Researcher: The target is the probable transcription termination protein NusA from Thermoprotei.

Target sequence: MSLASSGRRLGNEELQMMGLFENITKVPPKDCVVDTQYNRLIFVVDKGLAGLAVGKNGSKIRMLRDVFKRDVEVVEDGETIEELAKSTLYPAKIVQVEVKEEGGRKIVVARAAPGQLGIAIGRQGRNAYRAKLLLSRYFGISDLRVVEFNPGLAEPRNQP

Starting binder: DIEEIVRQIVDGVRKAKDPREAWQKVRGLAFLLKMFIGGVDPSLRERYERLIRRINGAEPPSFDDANAFADLAIEILEARRRRQ

The predicted pose of the binder on its target:
Amino acid sequence: MSLASSGRRLGNEELQMMGLFENITKVPPKDCVVDTQYNRLIFVVDKGLAGLAVGKNGSKIRMLRDVFKRDVEVVEDGETIEELAKSTLYPAKIVQVEVKEEGGRKIVVARAAPGQLGIAIGRQGRNAYRAKLLLSRYFGISDLRVVEFNPGLAEPRNQP
Amino acid sequence: DIEEIVRQIVDGVRKAKDPREAWQKVRGLAFLLKMFIGGVDPSLRERYERLIRRINGAEPPSFDDANAFADLAIEILEARRRRQ
Repeated sequence: MSLASSGRRLGNEELQMMGLFENITKVPPKDCVVDTQYNRLIFVVDKGLAGLAVGKNGSKIRMLRDVFKRDVEVVEDGETIEELAKSTLYPAKIVQVEVKEEGGRKIVVARAAPGQLGIAIGRQGRNAYRAKLLLSRYFGISDLRVVEFNPGLAEPRNQP
Repeated sequence: DIEEIVRQIVDGVRKAKDPREAWQKVRGLAFLLKMFIGGVDPSLRERYERLIRRINGAEPPSFDDANAFADLAIEILEARRRRQ
């Protein structure tokens, strides 16, 4: 998958914000998504580079929030729905990602590890919305469901 | 400190190895300077607007254009400091 294949157009302001992000973090962003629902900027970077953009003890991300005057989040790019779902639901541990088609609609189901559902959803649903926003932007999904993975109990398979 | 961030970016513009690198840094300056431009003399604001049109144009700026914007950034900071 390539971000260029999405047909996204970046306006001049997004390009300026991406330039400032790179100036401060020394990490080139691949995309800048403005989320008006949660008043935040979401920058997409290459795999492995989010930590560098956040900086030691969060120093760079705090500076970004100060200069942009709103929340700033950094997510790592993903080449597949599964990879992007996992990165956009960070820091939750996602153990399974399934793509279903229901009524011609592409539905993604992300299953968080036991005890991780609240983290995956985030306060007021902000993390689940981040994942839905980016999955819709890059893969055209219709919906995202975030549920807890139930590894099953060690019960008899069934009664004979 | 925002002033220190501007000065670091200006230093990066002056050290850039090619015009496209300088252009990327200047885009970041343009966003950051938006915060200050309403409070400066009209002549500085007009220069900002003119240079912004070049940044938003189809061609990447030359080193001269990039350094002109960096010079403007410093002038805006100095004008801001004099009001404090």

All structures and binding effects here are model predictions, not experimental results.

The first design combines I2V, K25E and K34F. In the binder, I2 grazes target V67, K25 makes a backbone hydrogen bond with target N23, and K34 forms a salt bridge with target E13 and a hydrogen bond with Q16. What happens?

Modeller: It is far less likely to bind, by the model, so the starting binder remains the parent, the design on which replacements are made. No reliable pose emerges. Removing both lysines may cost important polar contacts, though their effects cannot be separated.

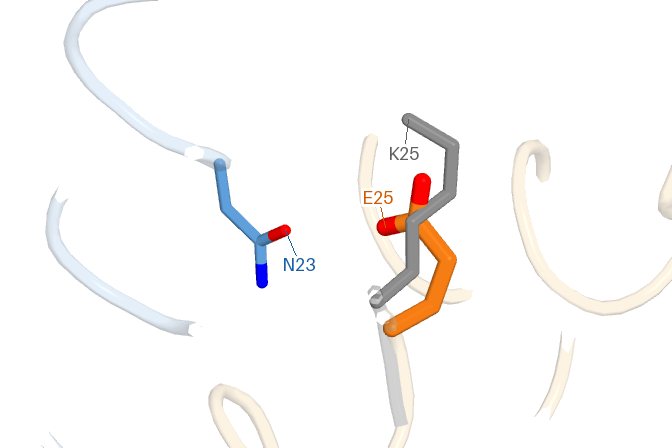
Binder replacement K25E is shown by target N23, with the old side chain gray, the new one orange and target residues blue. The close-ups each come from a single predicted structure, whose polar contacts are dashed; only those that persist from model to model count as bonds in the text.

Researcher: What about Q24D with K25H? Binder Q24 lightly contacts target G19, E22 and N23, while K25 sits against N23, near the target's like-charged K26.

Modeller: The pair is predicted to impair binding greatly. H25 hydrogen-bonds to target N23, but the backbone bond is gone, and D24 only brushes G19. That lost bond, or an acid near target E22, could be responsible.

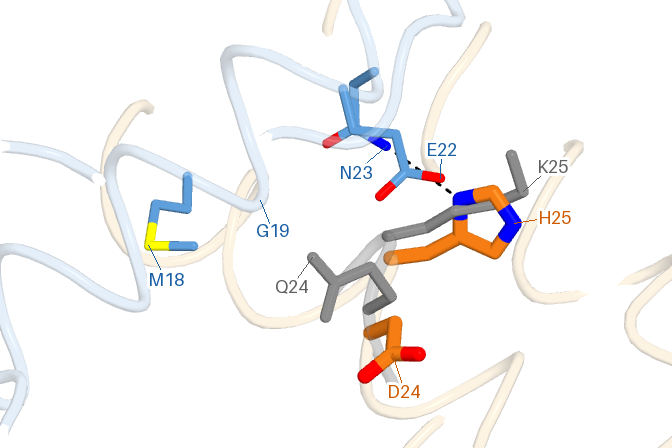
Binder replacements K25H and Q24D are shown with target M18, G19, E22 and N23.

Researcher: And Q24R with F31Y? Binder Q24 has those light contacts, and F31 nestles among target E13, Q16, M17, L20 and F68.

Modeller: This design outperforms the parent in silico and takes its place. R24 forms a salt bridge with target E22. Y31 keeps the ring's contacts and adds a hydrogen bond to target R70, presumably through its hydroxyl. Either new interaction could explain the gain.

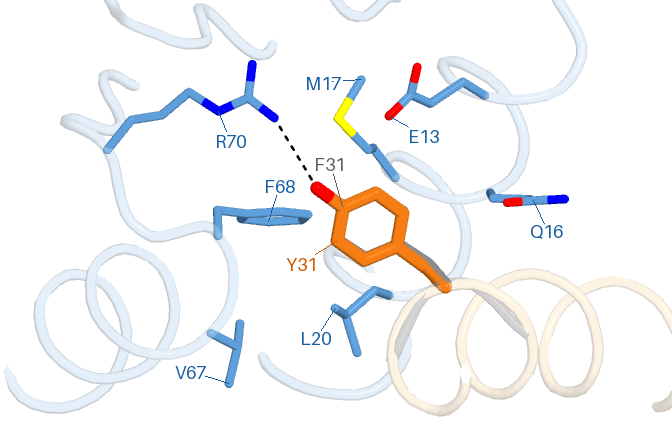
Binder replacement F31Y is shown among target E13, Q16, M17, L20, F68 and R70.

Researcher: Next come I5L, M35L and E49D. Binder I5, on the first helix, rests against target M63, M35 skims target V67, and E49 has no lasting contact.

Modeller: Predicted binding is about the same, and the parent stays. L5 leans on target I24 instead, while L35 and D49 have no stable partner. One hydrophobic contact seems to substitute for another.

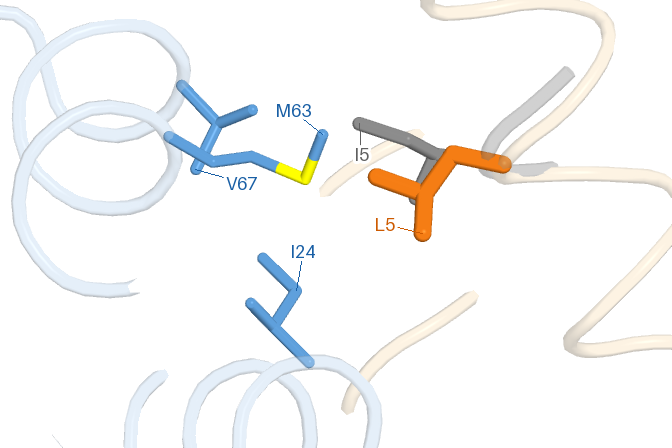
Binder replacement I5L is shown with target I24, M63 and V67.

Researcher: How do V6I and D64E fare? These binder positions, on the first and fourth helices, make no sustained target contact.

Modeller: The design is level with the parent in silico and is not kept. Neither new side chain engages the target, which probably explains why these conservative replacements matter little.

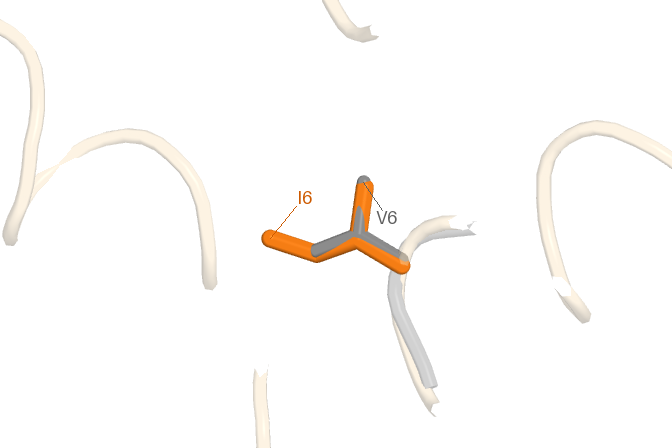
Binder replacement V6I is shown, with no target residue close enough to draw.

Researcher: What of I2Y with K25R? Binder I2 just reaches target V67, and K25 has its backbone bond with target N23.

Modeller: By the model, it is about as likely to bind, so the parent stands. Y2 lies against target D66 and V67 and hydrogen-bonds to D66 and K69, yet these additions bring no evident gain. R25 preserves the positive charge and the backbone bond, which may be why it is tolerated.

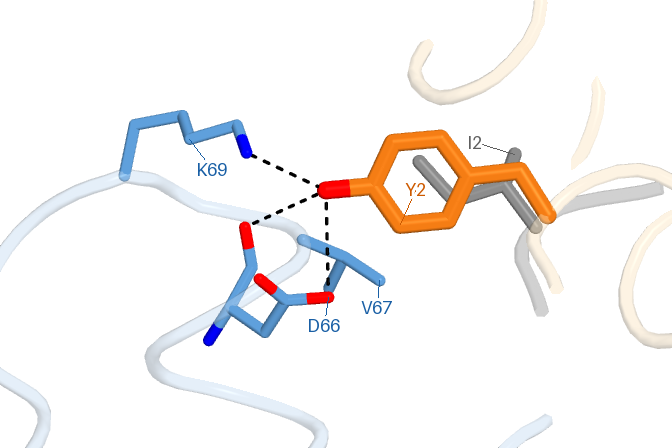
Binder replacement I2Y is shown with target D66, V67 and K69.

Researcher: Suppose I5L, K25E and L29F come together. Binder I5 contacts target M63, K25 bonds with target N23, and L29 grazes N23.

Modeller: That design underperforms badly in silico. L5 meets target I24 and M63, but E25 hardly reaches N23 and F29 has no steady partner. Binder A30 and M35 gain contacts, while the bridge from R24 to target E22 and the bond from K34 to target Q16 disappear. K25E is a plausible cause, although it is not isolated.

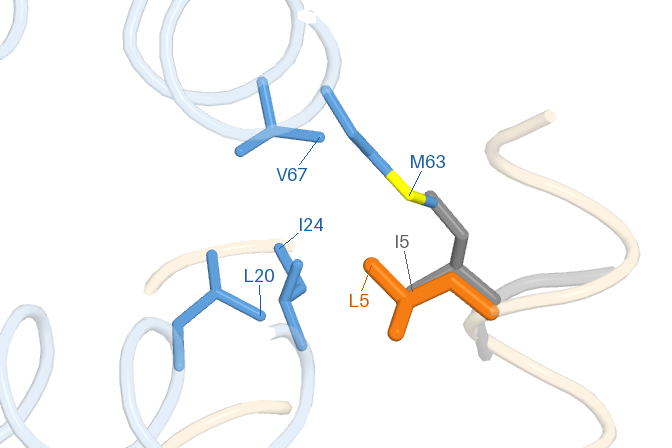
Binder replacement I5L is shown with target L20, I24, M63 and V67.

Researcher: And E49R with R83A? Neither binder residue, on the third and fourth helices respectively, holds a target contact.

Modeller: Predicted binding is essentially unchanged, and the parent is retained. The new residues also stay off the target, so charge at these positions appears to matter little.

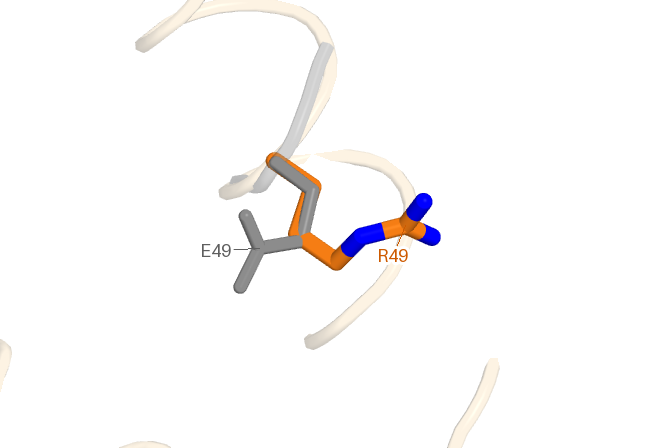
Binder replacement E49R is shown, with no target residue near enough to draw.

Researcher: What follows from K25Y, L32F and N56T? Binder K25 bonds with target N23, L32 lies against target L20 and V67, and N56 meets target N12.

Modeller: Together they are predicted to impair binding severely. Y25 only brushes target N23, F32 keeps V67 but loses L20, and T56 skims N12 and Q16. Target Q16 gains binder A30 but loses its contact with R27 and its bond with K34. The bulky rings may fit this surface poorly.

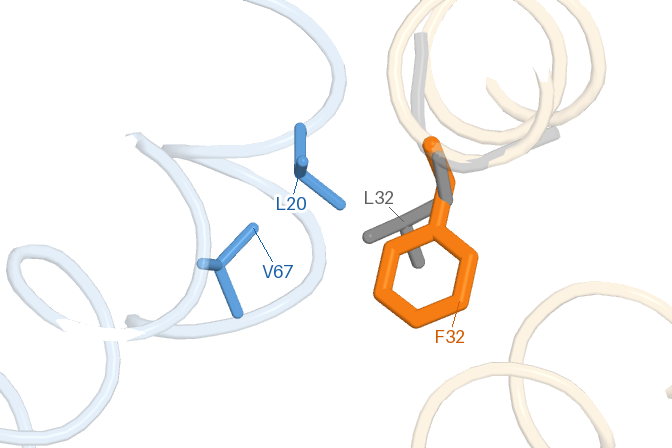
Binder replacement L32F is shown with target L20 and V67.

Researcher: Consider A30E, Y31A and K34Q. Binder A30 grazes target Q16, Y31 occupies the patch around target M17, L20 and F68, and K34 pairs with target E13.

Modeller: Binding becomes much less likely, by the model. There is no dependable pose from which to read contacts. Alanine cannot fill the ring's space and glutamine cannot form a salt bridge, so two anchors are probably lost at once.

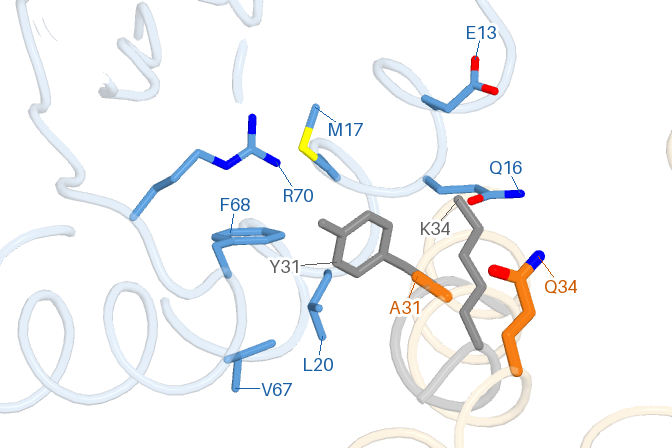
Binder replacements Y31A and K34Q are shown with target E13, Q16, M17, L20, F68 and R70.

Researcher: How about I5E, I9T and N56D? The old binder residues contact target M63, N23 and N12, respectively.

Modeller: The design roughly matches the parent in silico and is not adopted. E5 lies against target I24 and M63, while T9 loosens its contact with N23. D56 keeps target N12 and adds a hydrogen bond to Q16, and binder M35 settles against target V67. Small gains and losses may cancel.

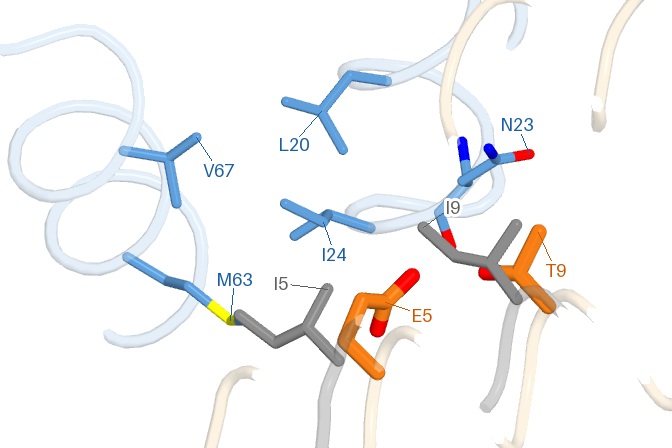
Binder replacements I5E and I9T are shown with target L20, N23, I24, M63 and V67.

Researcher: Next are R27Q, G28Y and K34E. Binder R27 rests on target L15 and Q16, G28 lightly contacts target Q16, G19, L20 and N23, and K34 bridges to target E13.

Modeller: This design underperforms the parent by a wide margin in silico. The pose shifts: Q27 meets target L10 and makes a backbone bond with Q16, Y28 presses on G19, L20 and N23, and E34 finds S6 and R9. Binder R24, K25 and Y31 lose their bonds with target E22, N23 and R70. A ring in glycine's small space, or the reversed charge near target E13, may displace the helix.

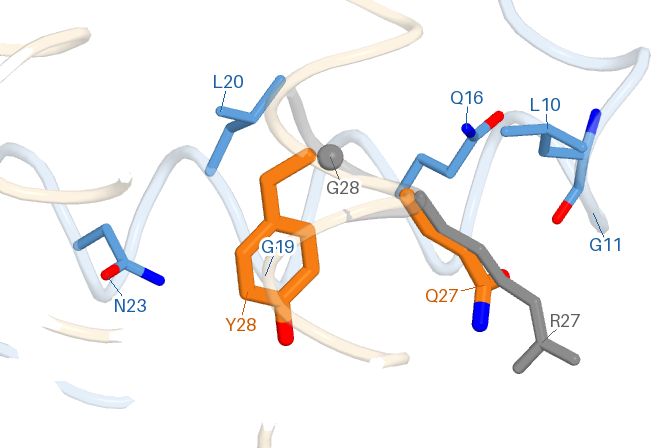
Binder replacements G28Y and R27Q are shown by target L10, Q16, G19, L20 and N23, with the old binder laid onto the new pose.

Researcher: What about I5L, W23D and I52L? Binder I5 contacts target M63, W23 has no lasting target contact, and I52 brushes target Q16.

Modeller: The combination is predicted to improve binding, and this design becomes the parent. L5 moves to target I24, D23 stays unengaged, and L52 still only brushes target Q16. The contacts do not explain the gain, especially as I5L made the same switch in a design that changed little.

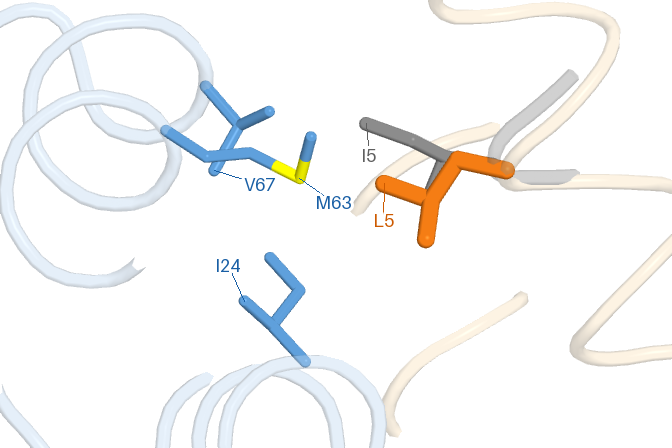
Binder replacement I5L is shown beside target I24, M63 and V67.

Researcher: And M35L with G38D? Binder M35 skims target V67, while G38 sits in a loop without a steady target partner.

Modeller: The model finds binding about equally likely, so the parent stays. L35 grazes target V67 and K69, and D38 makes no lasting contact. Both positions seem peripheral.

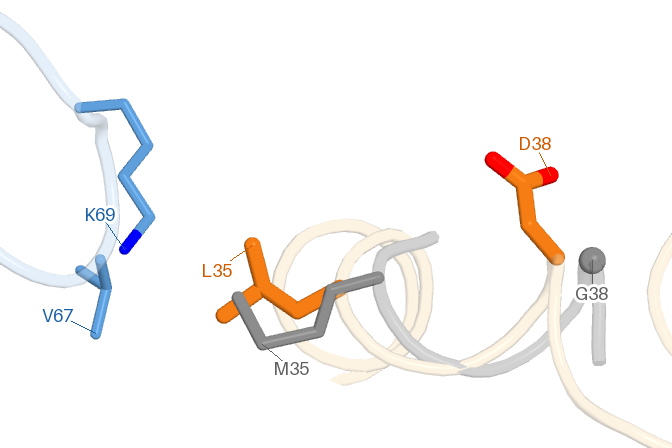
Binder replacements M35L and G38D are shown with target V67 and K69.

Researcher: How do I9L, L32M and N56H fare? Binder I9 contacts target N23, L32 contacts target L20 and V67, and N56 contacts target N12.

Modeller: The design is far less likely to bind, by the model. All three positions keep their partners, and target Q16 gains a hydrogen bond from H56 and a contact with binder A30. Binder K25 trades its backbone bond with target N23 for another hydrogen bond to that residue. This could signal altered seating, but the contacts do not clearly explain so large a drop.

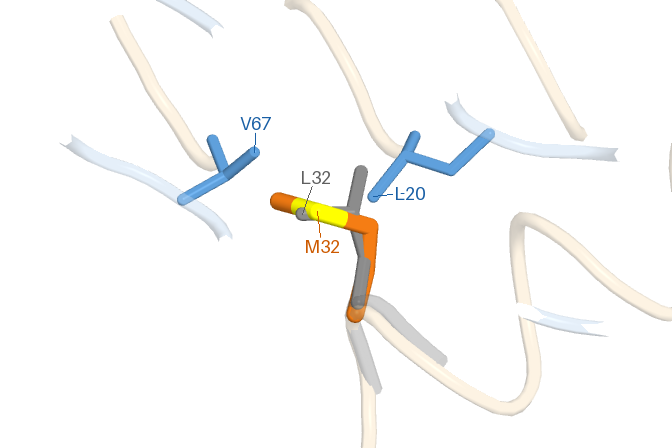
Binder replacement L32M is shown with target L20 and V67.

Researcher: What of V26A, I74E and E75D? None of these binder residues, on the second and fourth helices, steadily touches the target.

Modeller: Predicted binding holds about steady, and the parent is kept. The new residues remain unengaged. Binder K34 loses its hydrogen bond to target Q16, suggesting that this bond is dispensable.

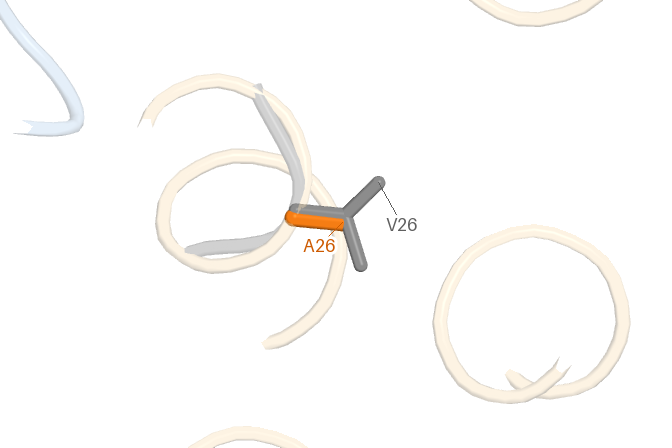
Binder replacement V26A is shown, with no target residue close enough to draw.

Researcher: Which design is best overall?

Modeller: The one carrying Q24R and F31Y, followed by I5L, W23D and I52L. It far outperforms the starting binder in silico, and its interface is predicted with confidence.

Final binder: DIEELVRQIVDGVRKAKDPREADRKVRGLAYLLKMFIGGVDPSLRERYERLLRRINGAEPPSFDDANAFADLAIEILEARRRRQ

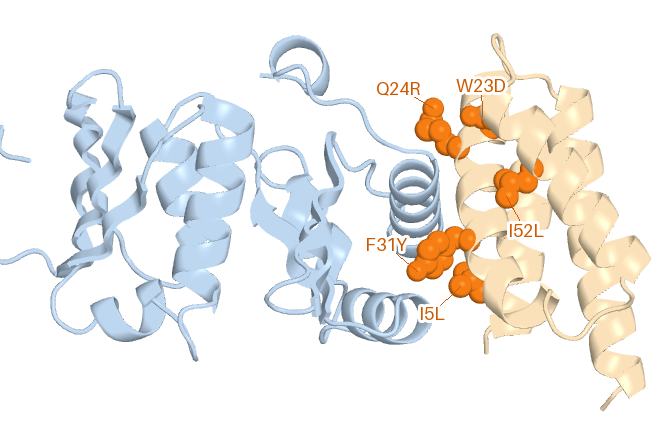
The whole final complex is shown with the target pale blue, the binder pale orange and side chains that differ from the start as orange spheres.

Researcher: What does this target want from a binder?

Modeller: The predictions favor an interface carried by the binder's second helix. Its hydrophobic center is tyrosine at 31, against target M17, L20 and F68 and bonded to R70, beside leucine at 32, against target L20 and V67. Positive side chains flank it: arginine at 24 for target E22, lysine at 34 for target E13, and lysine or arginine at 25, keeping the backbone bond with target N23. Binder R27 adds contact with target L15 and Q16, while positions 5, 9 and 56 line the edges and accept some variation.

The predictions argue against stripping the binder's ring at 31, removing the positive charge at 25 or 34, crowding G28, or exchanging L32 for phenylalanine or methionine. Each warning is an inference from designs with several replacements.